# Mutating an antibody Fv against a Terricaulis transcriptional regulator

The target was the anaerobic benzoate catabolism transcriptional regulator from Terricaulis.

Target sequence, possibly a single domain: MAKDQKTDPRAASGADRHIGARIRALRLETGTSQEALAAAIGVSFQQVQKYEKGVNRVAASTLMEIARALGVGVEALYPRESKTGSREIWLDDPQAQDIGAVMGKLNAEGRRLLLQIARSLAADEKLRIKDRK

Starting Fv, numbered sequentially along each chain: VH: DVQLQESGPSLVKPSQTLSLTCSVTGDSVTNRTWSWIRKFPGNRLEYMGYVPKDGSENYNPSLKSRISITRDTSKNQYYLDLNSVTTEDTATYYCANVIPSYWGQGTLVTVSA VL: DIVLTQSPATLSVTPGNSVSLSCRASQSIEDVLHWYQQKSHESPRLLIKFDSDRMSGIPSRFSGSGSGTDFTLSINSVETEDFGMYFCQQFYSDVMTFGGGTKLEIK

Computed backbone of the complex, before any changes:
């Protein structure tokens, strides 16, 4: 289970500031004025200003409308969480991701050969992680 | 593909106004938030300011009384005016979008008597 | 102003080795931090947005991590084309600022 779910009960400042900062950054990137965003989502431009500064919380339905108006998926407005599990740690390893990209470029014969090479390396005790844990 | 090109003088005398032009191709100057950034000798970067579509400029407070960023939609250009320059304004000036992710090539402006 | 402190100022590395470049913010900027590379006689190039979002065309050996005040750019297996200056930049506040840079050079 990920242990980075931590959470202080606080004024609506941490998560709301993060979401607001991303809204502002993405809005500026597209050249959208606060007034145009406000019109697109049905609020005043002063309310958009408060959202961007993290002063007001943004309801989930309103976040979806903001994401739609800015042409992004709603996940772009939230922080990414890291997952912690033995298999998930491997998938986040940049070298593992690079090998996955190489496999994506190979046909079935190439993938089989790559696996044979990888298994040969893993059979060499000098190249293995020393297992005690 | 967005392209940005700075133009203007390479030498400006102290106390004068530094005026630079950024020519934008591949996009309309009204479609994005545009900015100016400069790099001093010694590799220090300074974000000077930006102007969004609605014209509500945001300037670095250290430059606020001296800087103006404007645009001309008919020429698809935007401009930097920096008043009352000193030798400390010698830098390479870049036009860029707001992120920035698109950068001009940069133009060296020397402020010298 | 939010001050970004990059360390080390210069980092010498043999190609093939991995490095980590540090950027520390004077206050929390959430994850609104971007990383740039600038090679001699070139304009800066955006590598990573929002701490960890690698730009299209940037090799997977570049990765970013951190949040709040402490941020790291990692380069696994440095290649000769990676040498140059690296800057972090915060886009969190209305007064956007850059770090002082780290020079990555061949050992």
């Amino acid at each position: 289970m990920a242990k980075d779910q931590k959470t202080d009960p606080r004024a609506a400042s941490g998560a709301d500031r993060h979401i607001g900062a991303r809204i502002r950054a993405l809005r500026l990137e597209t050249g959208t004025s606060q007034e145009a965003l406000a019109a697109a989502i049905g609020v005043s431009f002063q309310q958009v200003q408060k959202y961007e500064k993290g002063v007001n919380r943004v309801a989930a339905s309103t976040l979806m409308e903001i994401a739609r108006a800015l042409g992004v998926g709603v996940e772009a407005l939230y922080p990414r969480e890291s997952k912690t599990g033995s298999r998930e740690i491997w998938l986040d390893d940049p070298q593992a991701q690079d090998i996955g990209a190489v496999m994506g470029k190979l046909n079935a014969e190439g993938r089989r050969l790559l696996l044979q090479i990888a298994r040969s390396l893993a059979a060499d005790e000098k190249l293995r992680i020393k297992d005690r844990k | 593909d967005v392209q940005l090109q700075e133009s203007g003088p390479s030498l400006v005398k102290p106390s004068q106004t530094l005026s630079l032009t950024c020519s934008v191709t591949g996009d309309s100057v009204t479609n994005r938030t545009w900015s100016w950034i400069r790099k001093f000798p010694g590799n220090r970067l300074e974000y000077m300011g930006y102007v969004p579509k609605d014209g509500s400029e945001n300037y670095n407070p250290s430059l606020k009384s001296r800087i103006s960023i404007t645009r001309d939609t008919s020429k698809n250009q935007y401009y930097l005016d920096l008043n009352s320059v000193t030798t400390e304004d010698t830098a390479t000036y870049y036009c860029a979008n707001v992120i920035p992710s698109y950068w001009g090539q940069g133009t060296l402006v020397t402020v010298s008597a | 102003d939010i001050v970004l402190t990059q360390s080390p100022a210069t980092l010498s590395v043999t190609p093939g080795n991995s490095v980590s470049l540090s950027c520390r913010a004077s206050q929390s900027i959430e994850d609104v931090l971007h990383w740039y590379q600038q090679k001699s006689h070139e304009s800066p190039r955006l590598l990573i947005k929002f701490d960890s979002d690698r730009m299209s065309g940037i090799p997977s050996r570049f990765s970013g991590s951190g949040s709040g005040t402490d941020f790291t750019l990692s380069i696994n297996s440095v290649e000769t084309e990676d040498f140059g200056m690296y800057f972090c930049q915060q886009f969190y506040s209305d007064v956007m600022t850059f770090g002082g840079g780290t020079k990555l050079e061949i050992k």

All structures and binding effects described here were predicted by computation, and none was measured.

## 1. VL V32->I and F91->L

The first mutant paired VL V32->I in CDR-L1 with VL F91->L in CDR-L3, and it was superior by the score to the starting design. VL V32 had only grazed target A21, whereas the longer isoleucine packed against both A21 and R22. VL L91 made no steady contact, giving up the phenylalanine's packing on target A25 and its backbone hydrogen bond to R24. Nearby, VL F50 gained contact with target L26.

Closer packing along this target helix may have outweighed the losses, although neither mutation was tested alone. The mutant became the parent, the design on which subsequent mutations were made.

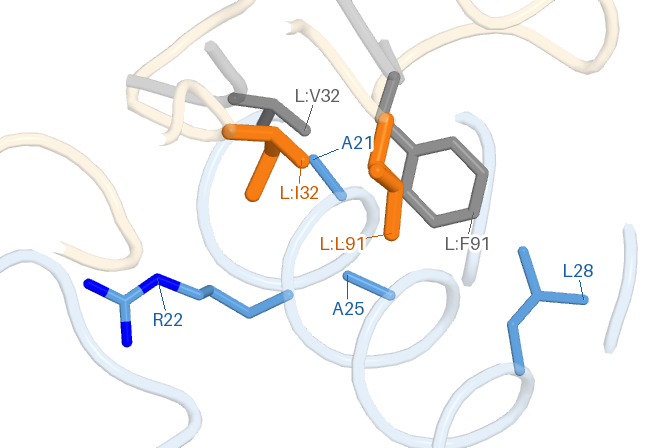
VL V32->I and F91->L are shown with target A21, R22, A25 and L28, with old side chains in gray, new ones in orange and target residues in blue. The close-ups each come from a single predicted structure, whose polar contacts are dashed; a bond that most other predictions lack is treated as absent in the text.

## 2. VH T33->S and D54->I

Combining VH T33->S in CDR-H1 with VH D54->I in CDR-H2 gave a mutant inferior by the score. The hydrogen bond from VH position 33 moved from the backbone of target L28 to that of G31. VH D54 had rested against target S33, but isoleucine only brushed G31, S33 and A36. A branched hydrocarbon may be a poor partner for that small polar serine. The parent was kept.

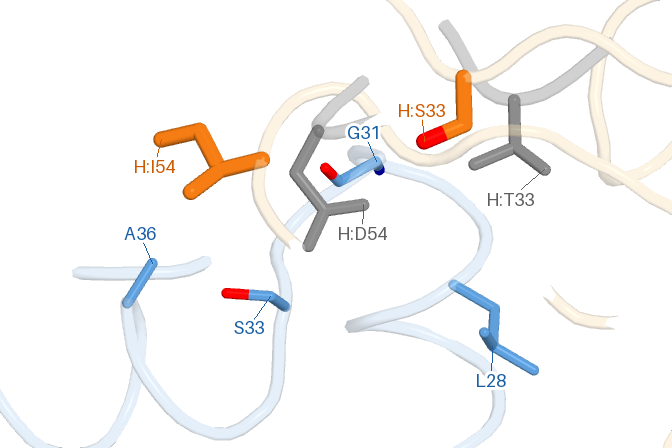
VH T33->S and D54->I are shown with target L28, G31, S33 and A36.

## 3. VL I32->Y, F50->E and R54->Y

With VL I32->Y in CDR-L1 and VL F50->E and R54->Y in CDR-L2, the design was far inferior by the score. In the parent, VL I32 and F50 together covered target A21, R22, A25 and L26, while VL R54 had no stable contact. The mutant could not be placed reliably on the target, so its contacts offered no explanation. Crowding by VL Y32 and loss of the VL F50 ring were both plausible causes.

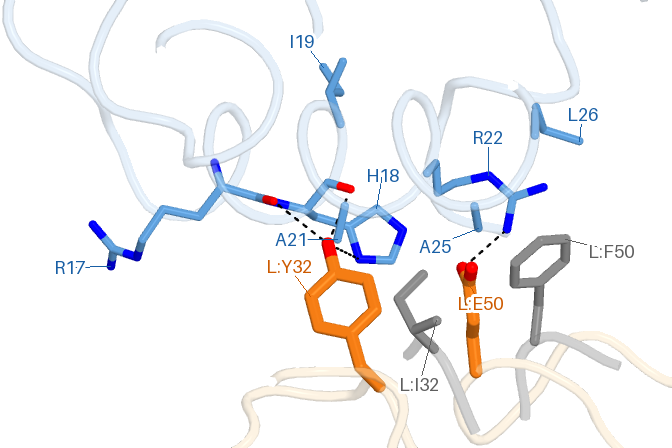
VL I32->Y and F50->E appear beside target residues including A21, R22, A25 and L26.

## 4. VH I99->R

VH I99->R in CDR-H3 left the design about level with the parent by the score. Arginine replaced packing against target E29 with a salt bridge, and VH P52 and V98 picked up contacts with target G31 and E29, respectively. However, VL K49 lost its own salt bridge to that glutamate. One ion pair had apparently been traded for another, and the mutation was not kept.

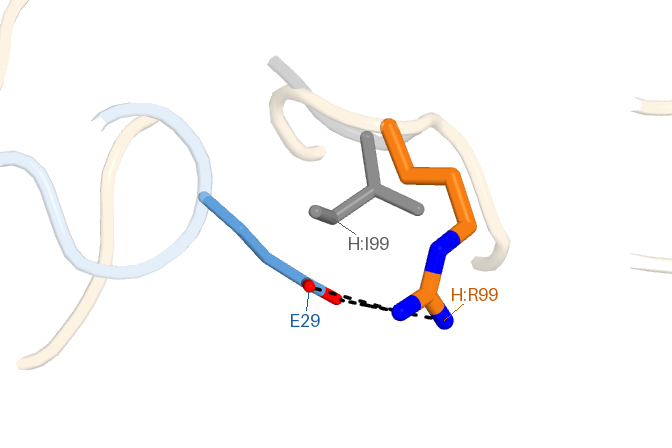
VH I99->R is shown with target E29.

## 5. VH Y50->N

The single mutation VH Y50->N in CDR-H2 proved far inferior by the score. Tyrosine had lain against target L28, while the short, polar asparagine found no steady partner. VH T33 also lost its hydrogen bond to the backbone of target L28. This suggested that the leucine needed a broad nonpolar surface, such as an aromatic ring, to cover it.

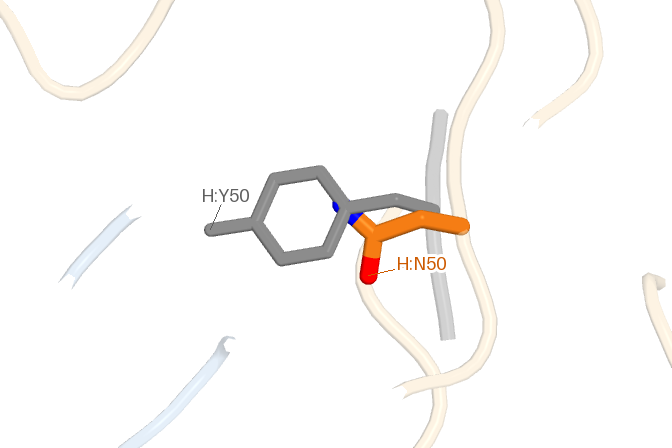
VH Y50->N is shown with the old binder laid onto the new pose.

## 6. VH Y50->M, VH I99->H and VL F50->D

This mutant carried VH Y50->M in CDR-H2, VH I99->H in CDR-H3 and VL F50->D in CDR-L2, and was far inferior by the score. The binder shifted on the target. Methionine scarcely reached target L28, while histidine still packed against E29. VL D50 formed a salt bridge with target R22 but lacked the ring's contacts with A25 and L26. The new ion pair probably could not make up for removing two aromatic surfaces.

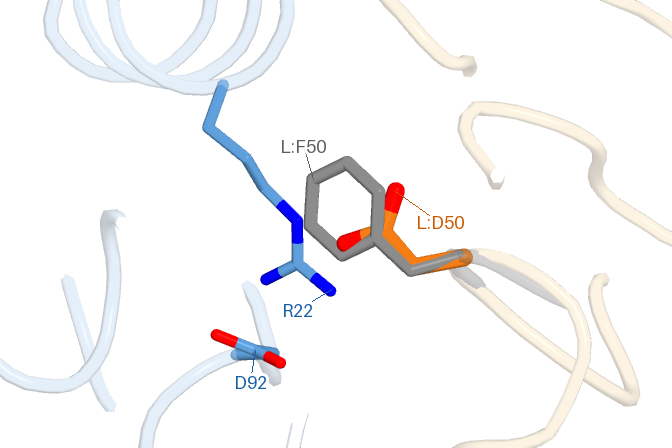
VL F50->D is shown with target R22 and D92, with the old binder laid onto the new pose.

## 7. VL E30->Q

By the score, VL E30->Q in CDR-L1 was far inferior to the parent. Glutamate had packed against target R17 and H18. Glutamine kept the H18 contact and added a hydrogen bond there, but no longer lay against R17. Because the two side chains are nearly the same size, the likely cost was the loss of negative charge beside a basic patch.

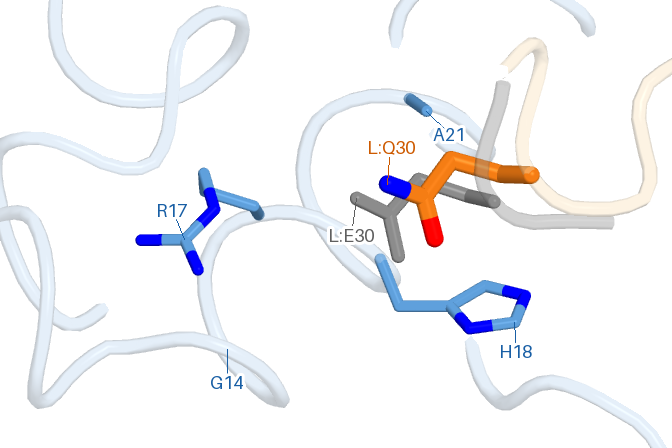
VL E30->Q appears with target G14, R17, H18 and A21.

## 8. VL K49->D

The framework mutation VL K49->D was inferior by the score. Lysine had paired with target E29, whereas aspartate paired with target R22 and R80 in a shifted pose. VH R32 and T33 now engaged target E29, but VH I99 lost its contact there. VL E30 also lost its packing on target H18, and VL D31 its salt bridge to target R22. Reversing one charge seemed to have rearranged the interface at a net cost.

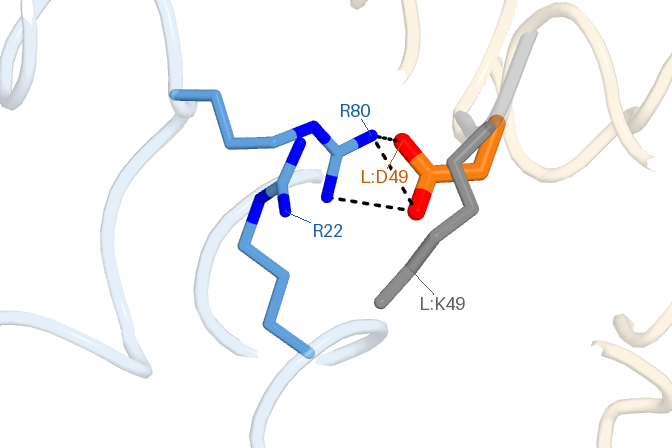
VL K49->D is shown with target R22 and R80, with the old binder laid onto the new pose.

## 9. VH I99->D and VL D94->T

Together, VH I99->D in CDR-H3 and VL D94->T in CDR-L3 made the design far inferior by the score. The new aspartate sat close to the like charge of target E29, and threonine reduced the salt bridge with target R24 to a glancing contact. Either electrostatic change could have been costly. New hydrogen bonds to target T30 and H18 evidently did not compensate.

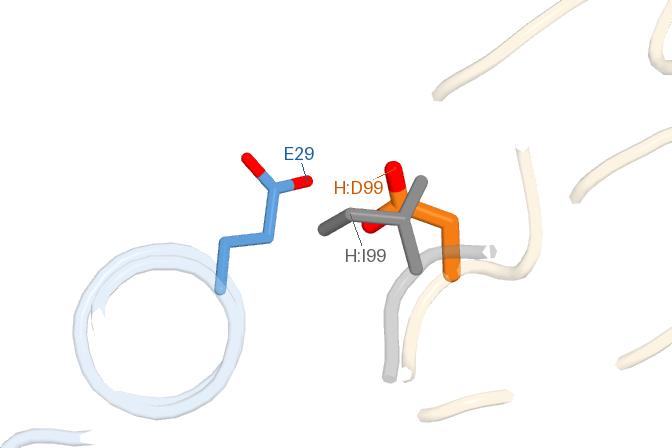
VH I99->D is shown with target E29.

## 10. VH T33->D, VH I99->T and VL D31->N

VH T33->D in CDR-H1, VH I99->T in CDR-H3 and VL D31->N in CDR-L1 produced a mutant far inferior by the score. VH D33 lacked the hydrogen bond to the backbone of target L28, and VH T99 hardly reached target E29. VL N31 stayed against target H18 but offered R22 a neutral hydrogen bond in place of a salt bridge. VL E30 also slipped off target R17. These losses may have added up, though their shares could not be separated.

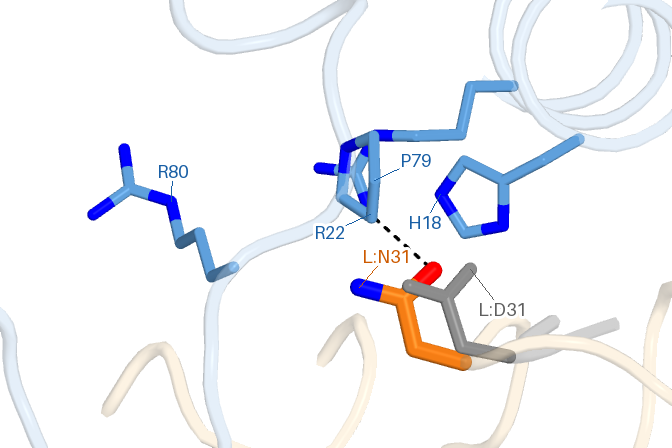
VL D31->N appears with target H18, R22, P79 and R80.

## 11. VH V98->N, VL S52->A and VL Y92->I

The combination of VH V98->N in CDR-H3, VL S52->A in CDR-L2 and VL Y92->I in CDR-L3 was inferior by the score. Asparagine exchanged valine's packing on target L28 for contact with E29 and hydrogen bonds to the backbone of both. VL A52 touched target R80 without serine's hydrogen bond, and VL I92 preserved the contact with target A21. Reduced nonpolar cover for target L28 was one possible cause.

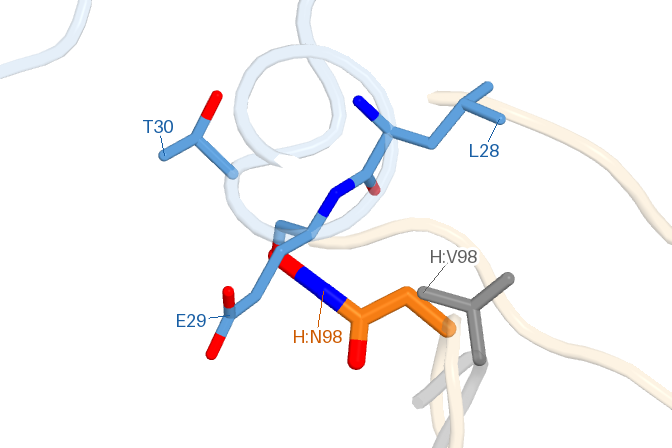
VH V98->N is shown with target L28, E29 and T30.

## 12. VH P52->L

The single mutation VH P52->L in CDR-H2 proved superior by the score. Proline had made no lasting contact, but leucine packed against G31 and S33 in a target loop. Next to it, VH K53 gained hydrogen bonds to the backbone of target T30 and G31, and VH D54 gained one to target S33. Leucine probably filled empty space, and removing proline's backbone constraint may have helped its neighbours settle. This mutant became the parent.

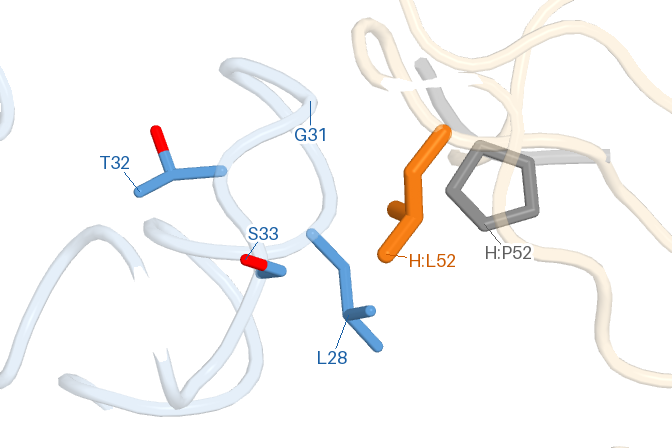
VH P52->L appears with target L28, G31, T32 and S33.

## 13. VL F50->Y

The score was essentially unchanged by VL F50->Y in CDR-L2. Tyrosine retained the packing against target R22 and A25, although not L26. The shared aromatic ring appeared to do most of the work, with no evident benefit from the hydroxyl. The parent kept its phenylalanine.

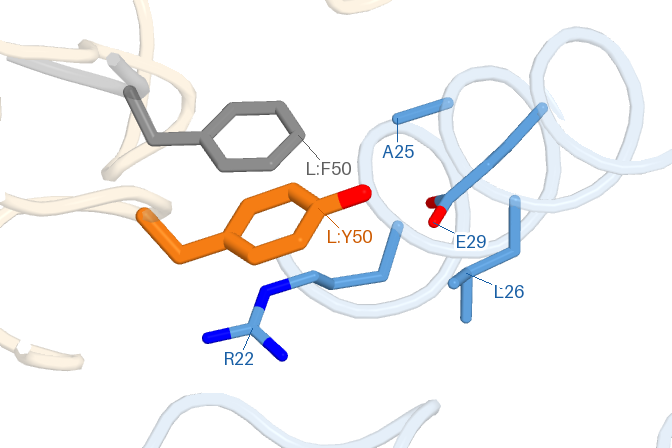
VL F50->Y is shown with target R22, A25, L26 and E29.

## 14. VH D54->L and I99->Y

Pairing VH D54->L in CDR-H2 with VH I99->Y in CDR-H3 left the design far inferior by the score. Leucine lost the aspartate's hydrogen bond to target S33 and found no replacement. Tyrosine packed against target A25 and E29 and bonded to the A25 backbone, while VL S93 lost a backbone hydrogen bond to target R24. As in mutant 2, a hydrophobic residue at VH position 54 may have hurt, but it again came with another mutation.

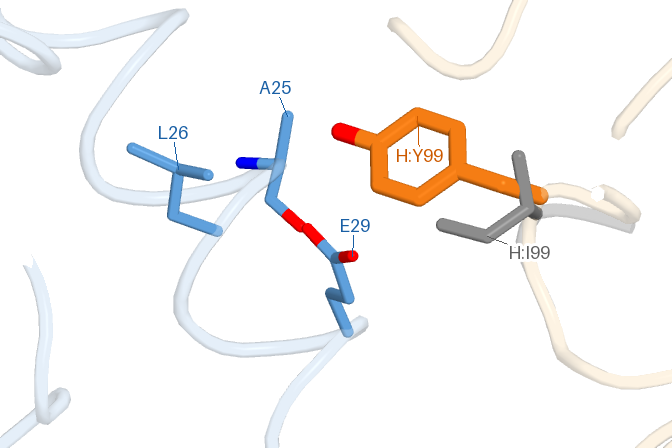
VH I99->Y appears with target A25, L26 and E29.

## 15. VH T33->G, VH S56->K and VL M96->F

This mutant carried VH T33->G in CDR-H1, VH S56->K in CDR-H2 and VL M96->F in CDR-L3, and was superior by the score. Glycine gave up threonine's hydrogen bonds to the backbone of target L28 and G31. Lysine lay along target S33 and E35, where serine had only skimmed S33, and phenylalanine turned a marginal contact with target L28 into packing. VH L52 now reached that leucine too, although VL L91 lost a contact it had acquired with target A25.

Fuller burial of target L28 may have outweighed the lost bonds, but no single mutation could be credited. All three passed into the new parent.

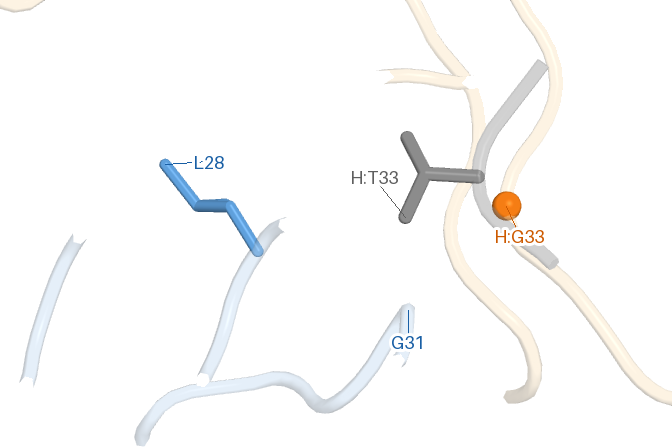
VH T33->G is shown with target L28 and G31.

## 16. VH L52->I, VL E30->N and VL D31->S

With VH L52->I in CDR-H2 and VL E30->N and D31->S in CDR-L1, the mutant was far inferior by the score. In a shifted pose, VH I52 no longer reached target L28. VL N30 stayed against target R17 and bonded to the backbone of target K53, but left H18 and A21. VL S31 kept a hydrogen bond to target H18 without the salt bridge to R22, which passed to VL D53. VL I32 and VH K56 also lost packing. Removing two acids from beside the basic helix probably contributed, in keeping with mutant 7.

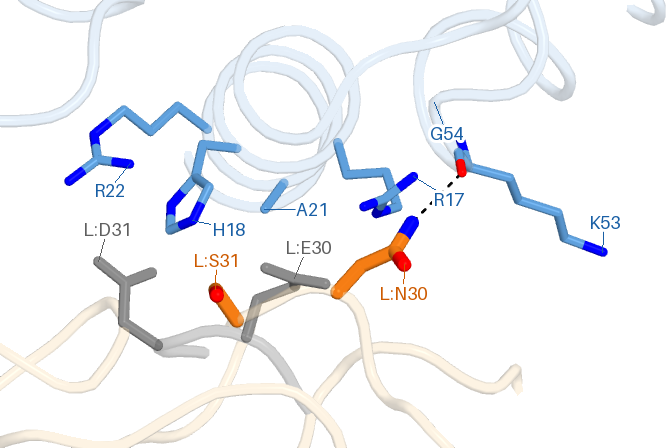
VL E30->N and D31->S appear with target R17, H18, A21, R22, K53 and G54.

## The best design and what the predictions favor

Mutant 15 was the best overall and was far superior by the score to the starting Fv. It carried VH T33->G, P52->L and S56->K, together with VL V32->I, F91->L and M96->F.

Final sequences: VH: DVQLQESGPSLVKPSQTLSLTCSVTGDSVTNRGWSWIRKFPGNRLEYMGYVLKDGKENYNPSLKSRISITRDTSKNQYYLDLNSVTTEDTATYYCANVIPSYWGQGTLVTVSA VL: DIVLTQSPATLSVTPGNSVSLSCRASQSIEDILHWYQQKSHESPRLLIKFDSDRMSGIPSRFSGSGSGTDFTLSINSVETEDFGMYFCQQLYSDVFTFGGGTKLEIK

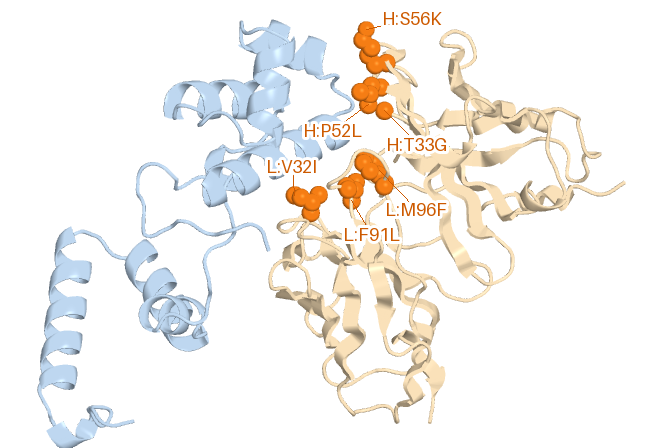
The final complex is shown with the target in pale blue, the binder in pale orange and side chains that differ from the start as orange spheres.

The predictions favor acidic side chains facing the target's arginines: VL E30 beside R17, VL D31 at R22, VL D94 at R24 and VL D53 at R80. Target E29 suits a positive partner, supplied by VL K49, and VH position 99 beside it accepts isoleucine or arginine.

They also favor nonpolar cover in two places. VL I32 and an aromatic ring at VL position 50 lie over target A21, R22 and A25, while VH Y50, L52 and V98 join VL F96 around target L28. Along target T30 to S33, the preferred arrangement combines packing by VH L52 and K56 with hydrogen bonds from VH K53 and D54.

The clearest changes to avoid are replacing the VH Y50 ring with a small polar group, neutralizing VL E30 and reversing the charge of VL K49. Combined mutations argue more tentatively against an acid at VH position 99 or VL position 50, and against a hydrophobic residue at VH position 54. An added hydrogen bond or salt bridge should not be expected to improve predicted binding if it costs nonpolar packing or an existing charge match.